# A minibinder for a TonB C-terminal domain-containing protein

A phenylalanine sits on a helix of the target, its aromatic ring among charged neighbors, with a strand and loops nearby. The target is a TonB C-terminal domain-containing protein from Sphingomonadales, and its partner is a helical minibinder of 85 residues. All structures and outcomes here are computed predictions, not laboratory measurements.

Target sequence: MRVLMVLLGLAGAAPATAATTWPEAASGALRAAQAMPRSAVVRHATCVARVRVAVDGNGLITRYDIVKPCAEPILTRSTDELFFKVGQLPPPPARRPASLEIEVRWPPKG

Starting binder: NEEEPPTAAEALDELREIFEIAEREGGEEEALEALRRLRLPGFELQGLRAILFYIIDAIEDDDPEEAERLRREFRRALRERRAAQ

A model of the two together, with the target as the first chain:
Amino acid sequence: MRVLMVLLGLAGAAPATAATTWPEAASGALRAAQAMPRSAVVRHATCVARVRVAVDGNGLITRYDIVKPCAEPILTRSTDELFFKVGQLPPPPARRPASLEIEVRWPPKG
Amino acid sequence: NEEEPPTAAEALDELREIFEIAEREGGEEEALEALRRLRLPGFELQGLRAILFYIIDAIEDDDPEEAERLRREFRRALRERRAAQ
């Protein structure tokens, strides 16, 4: 069974709201791609990871740094997976390279 | 004061090196750290970066069948990218 990587959000990805800011759009795209690992669900693990993300003018994630990791290692690893799986965020304003600090909440609810 | 991004050829060499680190016994953590620090020059290499993460993940999950499947996928994708250079 091949693992298929999804470069864009799934059908029914995070809805765009009127006047959505770039940080809000980026957070929504990440949240739409989050999936709780089963073992974390069983243990009722939670986390708010803090990540600094750099993108190019097209939104490609060029680099990221987990500045506040999760106490549960599996959730820190899920945060790594999220960024490698998504790979690209919505284009930043004026299509200029940008960075932002994002909270990645486990479980994804908000 | 941002660093200049690597060229595609340089990034492909870095990806191959990370792949080789991940093949070594106990190299998973070193490979993941190198992958986190890798700067991508363009979208065309995102797939290779993602496959490398999933190789590391499969090794750490003690899933050798999946790891080998993903290694084959990585080698094929790397050849295709180099041919496109």

Each step mutates the best design so far and is compared with it.

## Step 1: Leu35→Ile

Leu35, in the binder's second helix, rests against that phenylalanine, target Phe84. With isoleucine in its place, the design comes out far behind in the prediction, and no reliable binding arrangement emerges. The two side chains are equally large, so shape is the likely cause: isoleucine branches nearer the backbone and may fit the ring or the helix less well. Leucine stays.

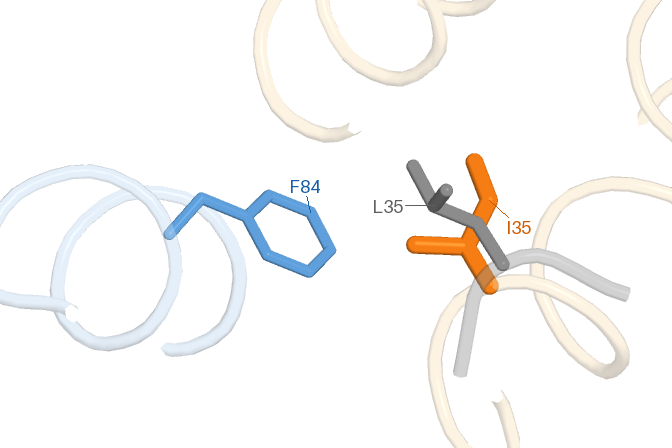
Leu35→Ile beside target Phe84, with the old side chain gray, the new one orange and the target blue. The close-ups each come from a single predicted structure, whose polar contacts are dashed; the discussion ignores those that don't recur across predictions.

## Step 2: Leu38→Gln, Phe43→Asn, Arg49→Met, Phe53→Asp

Binder loop residue Leu38 grazes target Thr62. In the third helix, Phe43 meets target Gln88, Arg49 hydrogen-bonds to the backbone of target Ile61 and touches Phe84, and Phe53 covers target Arg77, Asp80, Glu81 and Phe84.

In the prediction this variant falls far behind and is dropped. Its placement is uncertain. An aspartate facing two target acids would probably be repelled, though any of the mutations could contribute.

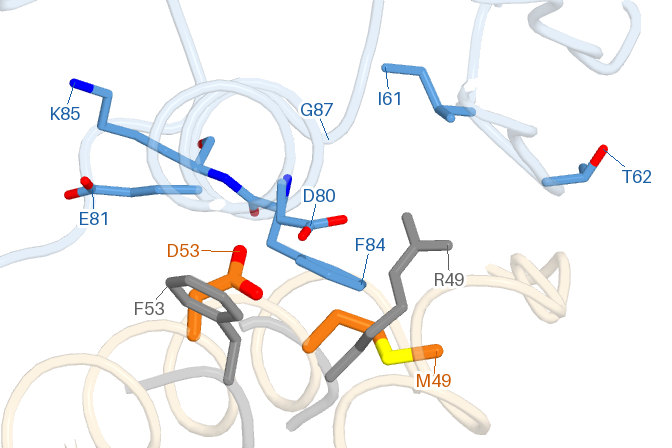
Phe53→Asp and Arg49→Met laid onto the earlier pose, near target Ile61, Asp80, Glu81 and Phe84.

## Step 3: Arg36→Ile, Leu40→Glu, Gln46→Met

Binder Arg36 forms a salt bridge with target Asp80, and Leu40, in the loop, lies against target Leu60. Binder Gln46 hydrogen-bonds to the backbone of target Phe84 and touches Gly87.

The result comes out far behind in the prediction, without a dependable pose, and is discarded. Removing two polar links while placing a charge beside a leucine may explain it.

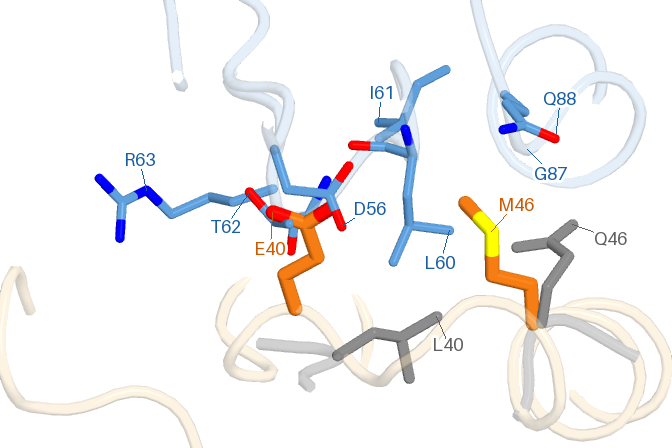
Gln46→Met and Leu40→Glu laid onto the earlier pose, near target Leu60, Thr62 and Gly87.

## Step 4: Leu35→Lys, Arg69→His, Glu73→Ala

Binder Leu35 contacts target Phe84, while Arg69 and Glu73, in the fourth helix, have no lasting contact with the target. The prediction puts this variant far behind and cannot place it reliably, so the starting design stands. A charged lysine against the ring is the natural suspect, given step 1, but it is not tested alone.

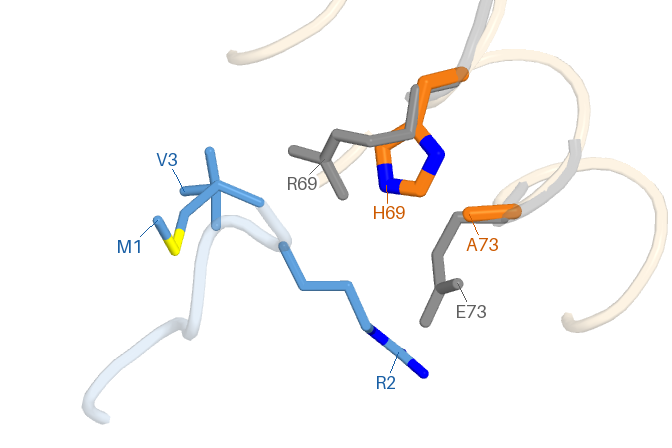
Arg69→His and Glu73→Ala laid onto the earlier pose, with target Met1, Arg2 and Val3.

## Step 5: Phe43→Pro, Tyr54→Phe, Asp61→Asn

All three lie in the binder's third helix. Phe43 touches target Gln88, Tyr54 leans on and hydrogen-bonds to target Glu81, and Asp61 has no regular partner on the target.

This design comes out ahead in the prediction, and all three mutations are carried forward. Pro43 meets target Leu60, Phe54 lies along target Glu81 and Lys85, and Asn61 remains free. Binder Leu32 also gains contact with target Asp80, and binder Arg36 with target Tyr64. Proline may suit the start of the helix, and phenylalanine the carbon stems of the charged target residues, but the credit cannot be divided.

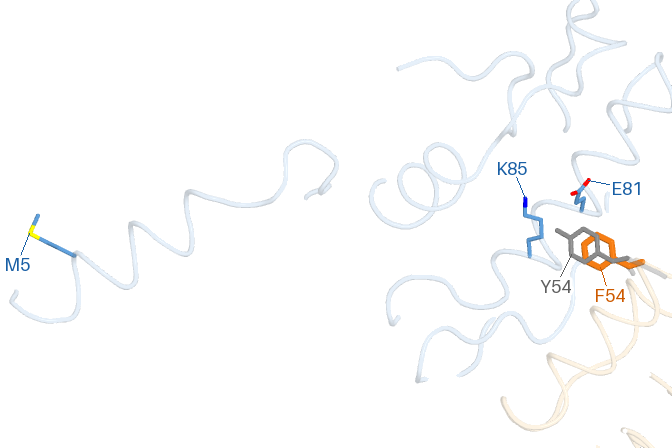
Tyr54→Phe with target Met5, Glu81 and Lys85.

## Step 6: Gly42→Ser

Gly42, in the binder loop before the third helix, brushes target Leu60. Serine comes out ahead in the prediction and is kept. It touches Leu60 just as lightly, so the contacts do not explain the gain. Serine may make the loop less flexible.

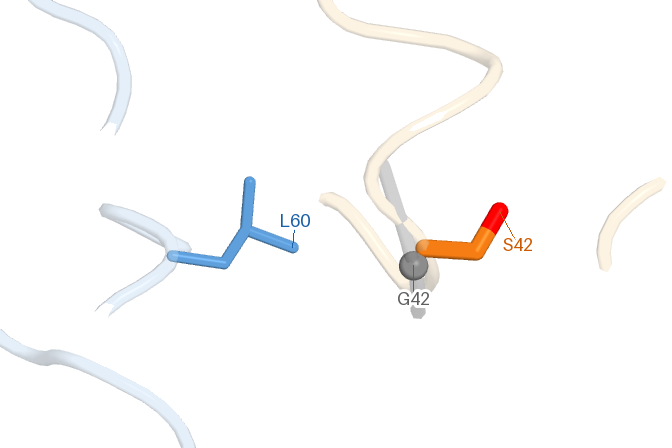
Gly42→Ser beside target Leu60.

## Step 7: Glu29→Asp, Arg37→Phe, Arg39→Lys, Phe53→Val

Binder Glu29 forms a salt bridge with target Arg77. Binder Arg37 skims target Arg63, binder Arg39 lies against it despite their like charges, and Phe53 spans the target helix.

The variant lands far behind in the prediction, with no trustworthy pose, and is set aside. Valine probably cannot cover the ring's footprint, and the shorter aspartate may also miss Arg77.

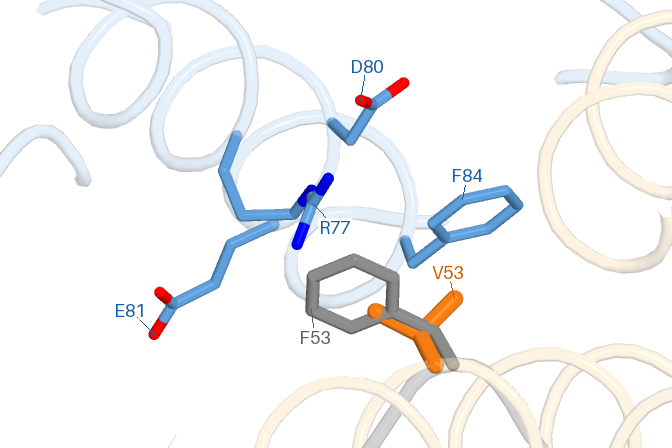
Phe53→Val laid onto the earlier pose, with target Arg77, Asp80, Glu81 and Phe84.

## Step 8: Leu32→Arg, Leu38→Ser, Phe53→Ala, Asp62→Glu

Binder Leu32 and Phe53 both touch target Arg77 and Asp80, with Phe53 reaching Glu81 and Phe84 too. In the binder's loops, Leu38 grazes target Thr62 and Arg63, while Asp62 makes no lasting contact.

Far behind in the prediction and lacking a settled position, this variant is dropped. Alanine would plausibly leave a gap, and the new arginine could repel target Arg77.

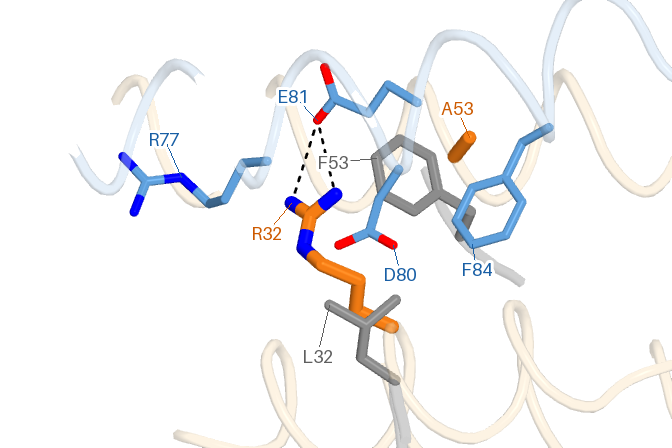
Phe53→Ala and Leu32→Arg with target Arg77, Asp80, Glu81 and Phe84.

## Step 9: Leu32→Arg, Gln46→Leu, Asp57→Trp

Binder Leu32 sits against target Arg77 and Asp80, Gln46 now rests on target Leu60 and Gly87, and Asp57 just reaches target Arg77. The combination comes out far behind in the prediction and is not kept. No reliable complex shows why, but adding a positive charge and removing a negative one near Arg77 may be unfavorable.

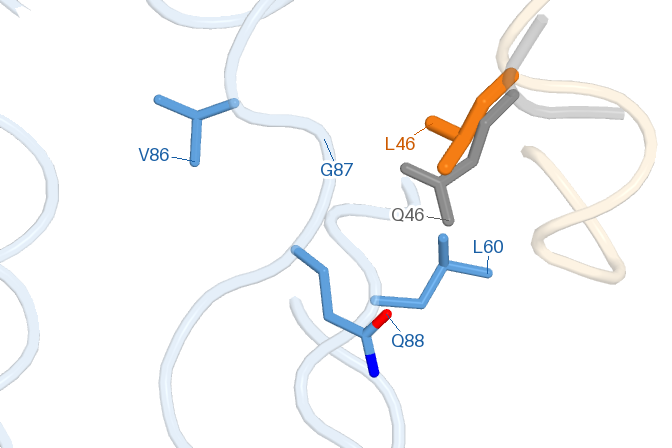
Gln46→Leu with target Leu60, Val86, Gly87 and Gln88.

## Step 10: Leu32→Ala, Arg39→Lys, Glu60→Ala

Binder Leu32 contacts target Arg77 and Asp80, Arg39 lies along target Arg63, and Glu60 forms a salt bridge with target Arg77.

The prediction places the variant far behind, so it is discarded. Lys39 still meets Arg63, but Ala32 loses steady contact, Ala60 only brushes Arg77, and binder Phe53 no longer rests on that arginine. The weakened hold around Arg77 is the likeliest cause.

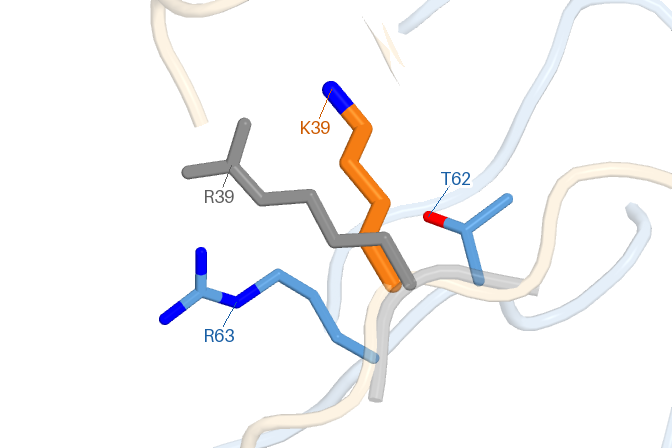
Arg39→Lys with target Thr62 and Arg63.

## Step 11: Leu40→His, Pro43→Trp, Glu60→Tyr

Binder Leu40 and Pro43 share target Leu60, and Leu40 also touches target Thr62, their backbones joined by a hydrogen bond. Binder Glu60 pairs with target Arg77.

These mutations leave the design far behind in the prediction, its placement unresolved, and none is retained. Rings may crowd the Leu60 patch, and tyrosine cannot replace the salt bridge.

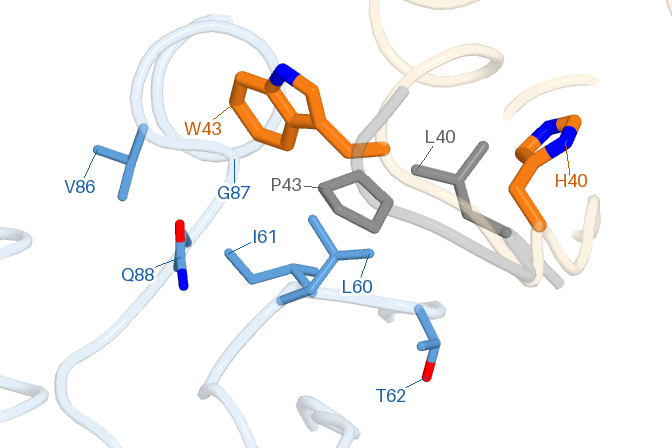
Leu40→His and Pro43→Trp near target Leu60, Thr62 and Gln88.

## Step 12: Ala8→Pro, Arg16→Gln, Glu73→Ala, Arg75→Lys

Ala8 and Arg16 belong to the binder's first helix, Glu73 and Arg75 to its fourth, and none consistently touches the target. The variant comes out ahead in the prediction and becomes the best design so far. The new residues make no steady contacts either, so any benefit is presumably indirect, perhaps through the binder's own fold.

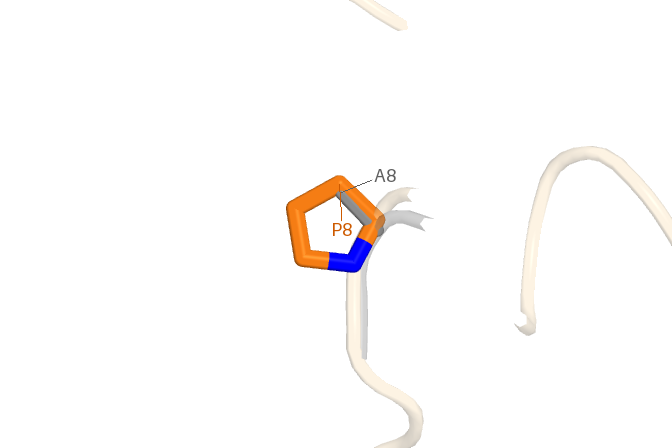
Ala8→Pro, with no target residue close enough to draw.

## Step 13: Leu38→Glu, Pro41→Asp, Ser42→Thr

These binder loop residues make only glancing contacts: Leu38 with target Thr62 and Arg63, Pro41 and Ser42 with target Leu60. In the prediction the altered loop comes out far behind, with no dependable docking, and is rejected. Such light contacts hardly explain the loss. The loop's shape may matter because it positions binder Leu40.

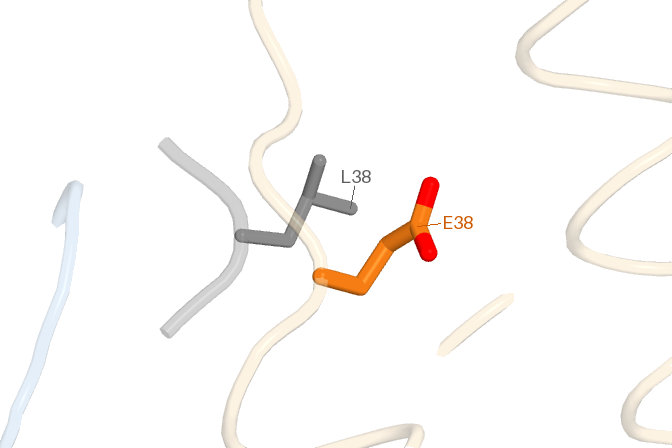
Leu38→Glu, with no target residue near enough to show.

## Step 14: Arg39→Ser

Binder Arg39 presses against target Arg63, bringing two positive charges close. Serine comes out behind in the prediction, so arginine stays. Ser39 only skims target Thr62 and Arg63, which suggests that the long side chain's packing is worth more than relief from repulsion.

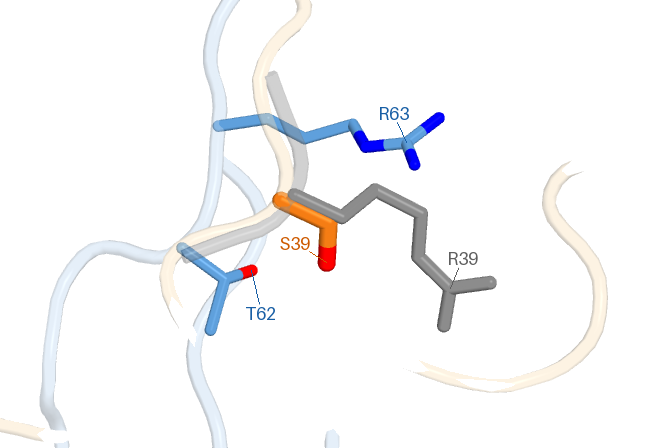
Arg39→Ser with target Thr62 and Arg63.

## Step 15: Leu35→Phe, Gln46→Arg, Arg49→Leu, Glu60→Asn

Binder Leu35 and Arg49 both contact target Phe84, and Arg49 also bonds to the backbone of target Ile61. Binder Gln46 meets target Leu60 and Gly87, while binder Glu60 pairs with target Arg77.

The variant ends far behind in the prediction, cannot be placed with confidence, and is dropped. Crowding at Phe84, a lost hydrogen bond and a lost salt bridge are all plausible causes.

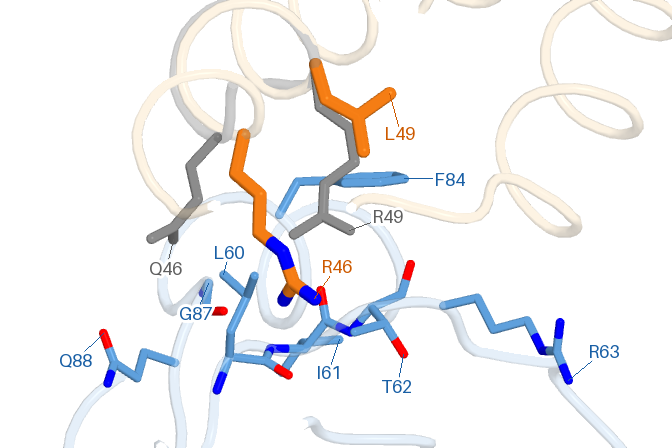
Gln46→Arg and Arg49→Leu laid onto the earlier pose, near target Leu60, Ile61, Phe84 and Gly87.

## Step 16: Leu32→Gln, Pro41→Tyr, Phe53→Val

Binder Leu32 touches target Asp80, Pro41 brushes target Leu60, and Phe53 lies across the target helix. This set comes out far behind in the prediction, with an uncertain pose, and is not adopted. Losing the Phe53 ring is again a likely reason, although no step changes it alone.

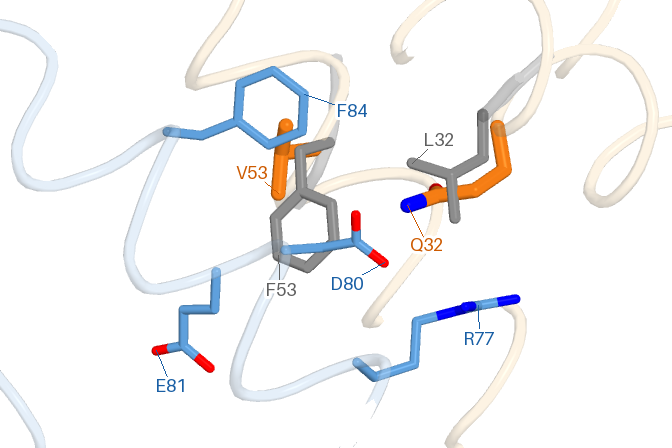
Phe53→Val and Leu32→Gln laid onto the earlier pose, with target Arg77, Asp80, Glu81 and Phe84.

## The resulting design

The best design overall is that of step 12, combining Ala8→Pro, Arg16→Gln, Gly42→Ser, Phe43→Pro, Tyr54→Phe, Asp61→Asn, Glu73→Ala and Arg75→Lys. It comes out far ahead of the start in the prediction, with a confidently modelled interface.

Final binder: NEEEPPTPAEALDELQEIFEIAEREGGEEEALEALRRLRLPSPELQGLRAILFFIIDAIENDDPEEAERLRRAFKRALRERRAAQ

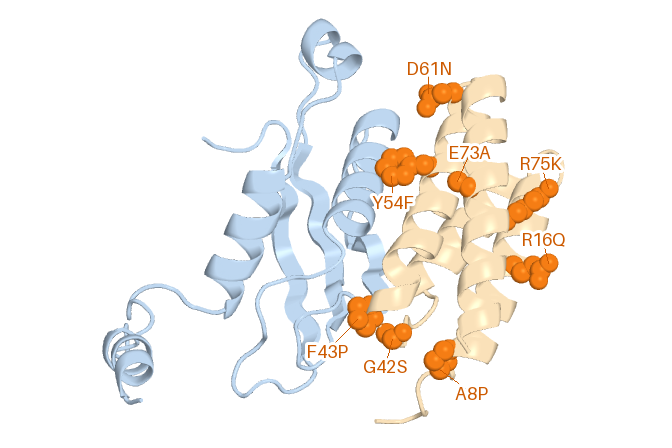
The final complex, with the target pale blue, the binder pale orange and the mutated side chains as orange spheres.

## What this target wants from a binder

Around target Phe84, the predictions favor leucine at binder position 35, an aromatic ring at 53, and an arginine at 49 that reaches the backbone of target Ile61. Along the same target helix, the favored design pairs binder Arg36 with target Asp80 and binder Glu60 with target Arg77, while binder Leu32 and Phe54 supply nonpolar contact.

At target Leu60, it uses binder Leu40, Pro43 and Gln46, with serine preferred to glycine at 42. Binder Leu40 and Arg36 make backbone hydrogen bonds to Thr62 and Tyr64 of the target strand. Binder Arg37 pairs with target Asp65, and a long side chain at 39 lies along target Arg63.

The predictions directly disfavor isoleucine at 35 and serine at 39. Less certainly, because the mutations come in groups, they argue against shrinking binder Phe53, removing the salt bridges, adding positive charge near target Arg77, or putting acidic or bulky residues in the loop that faces target Leu60.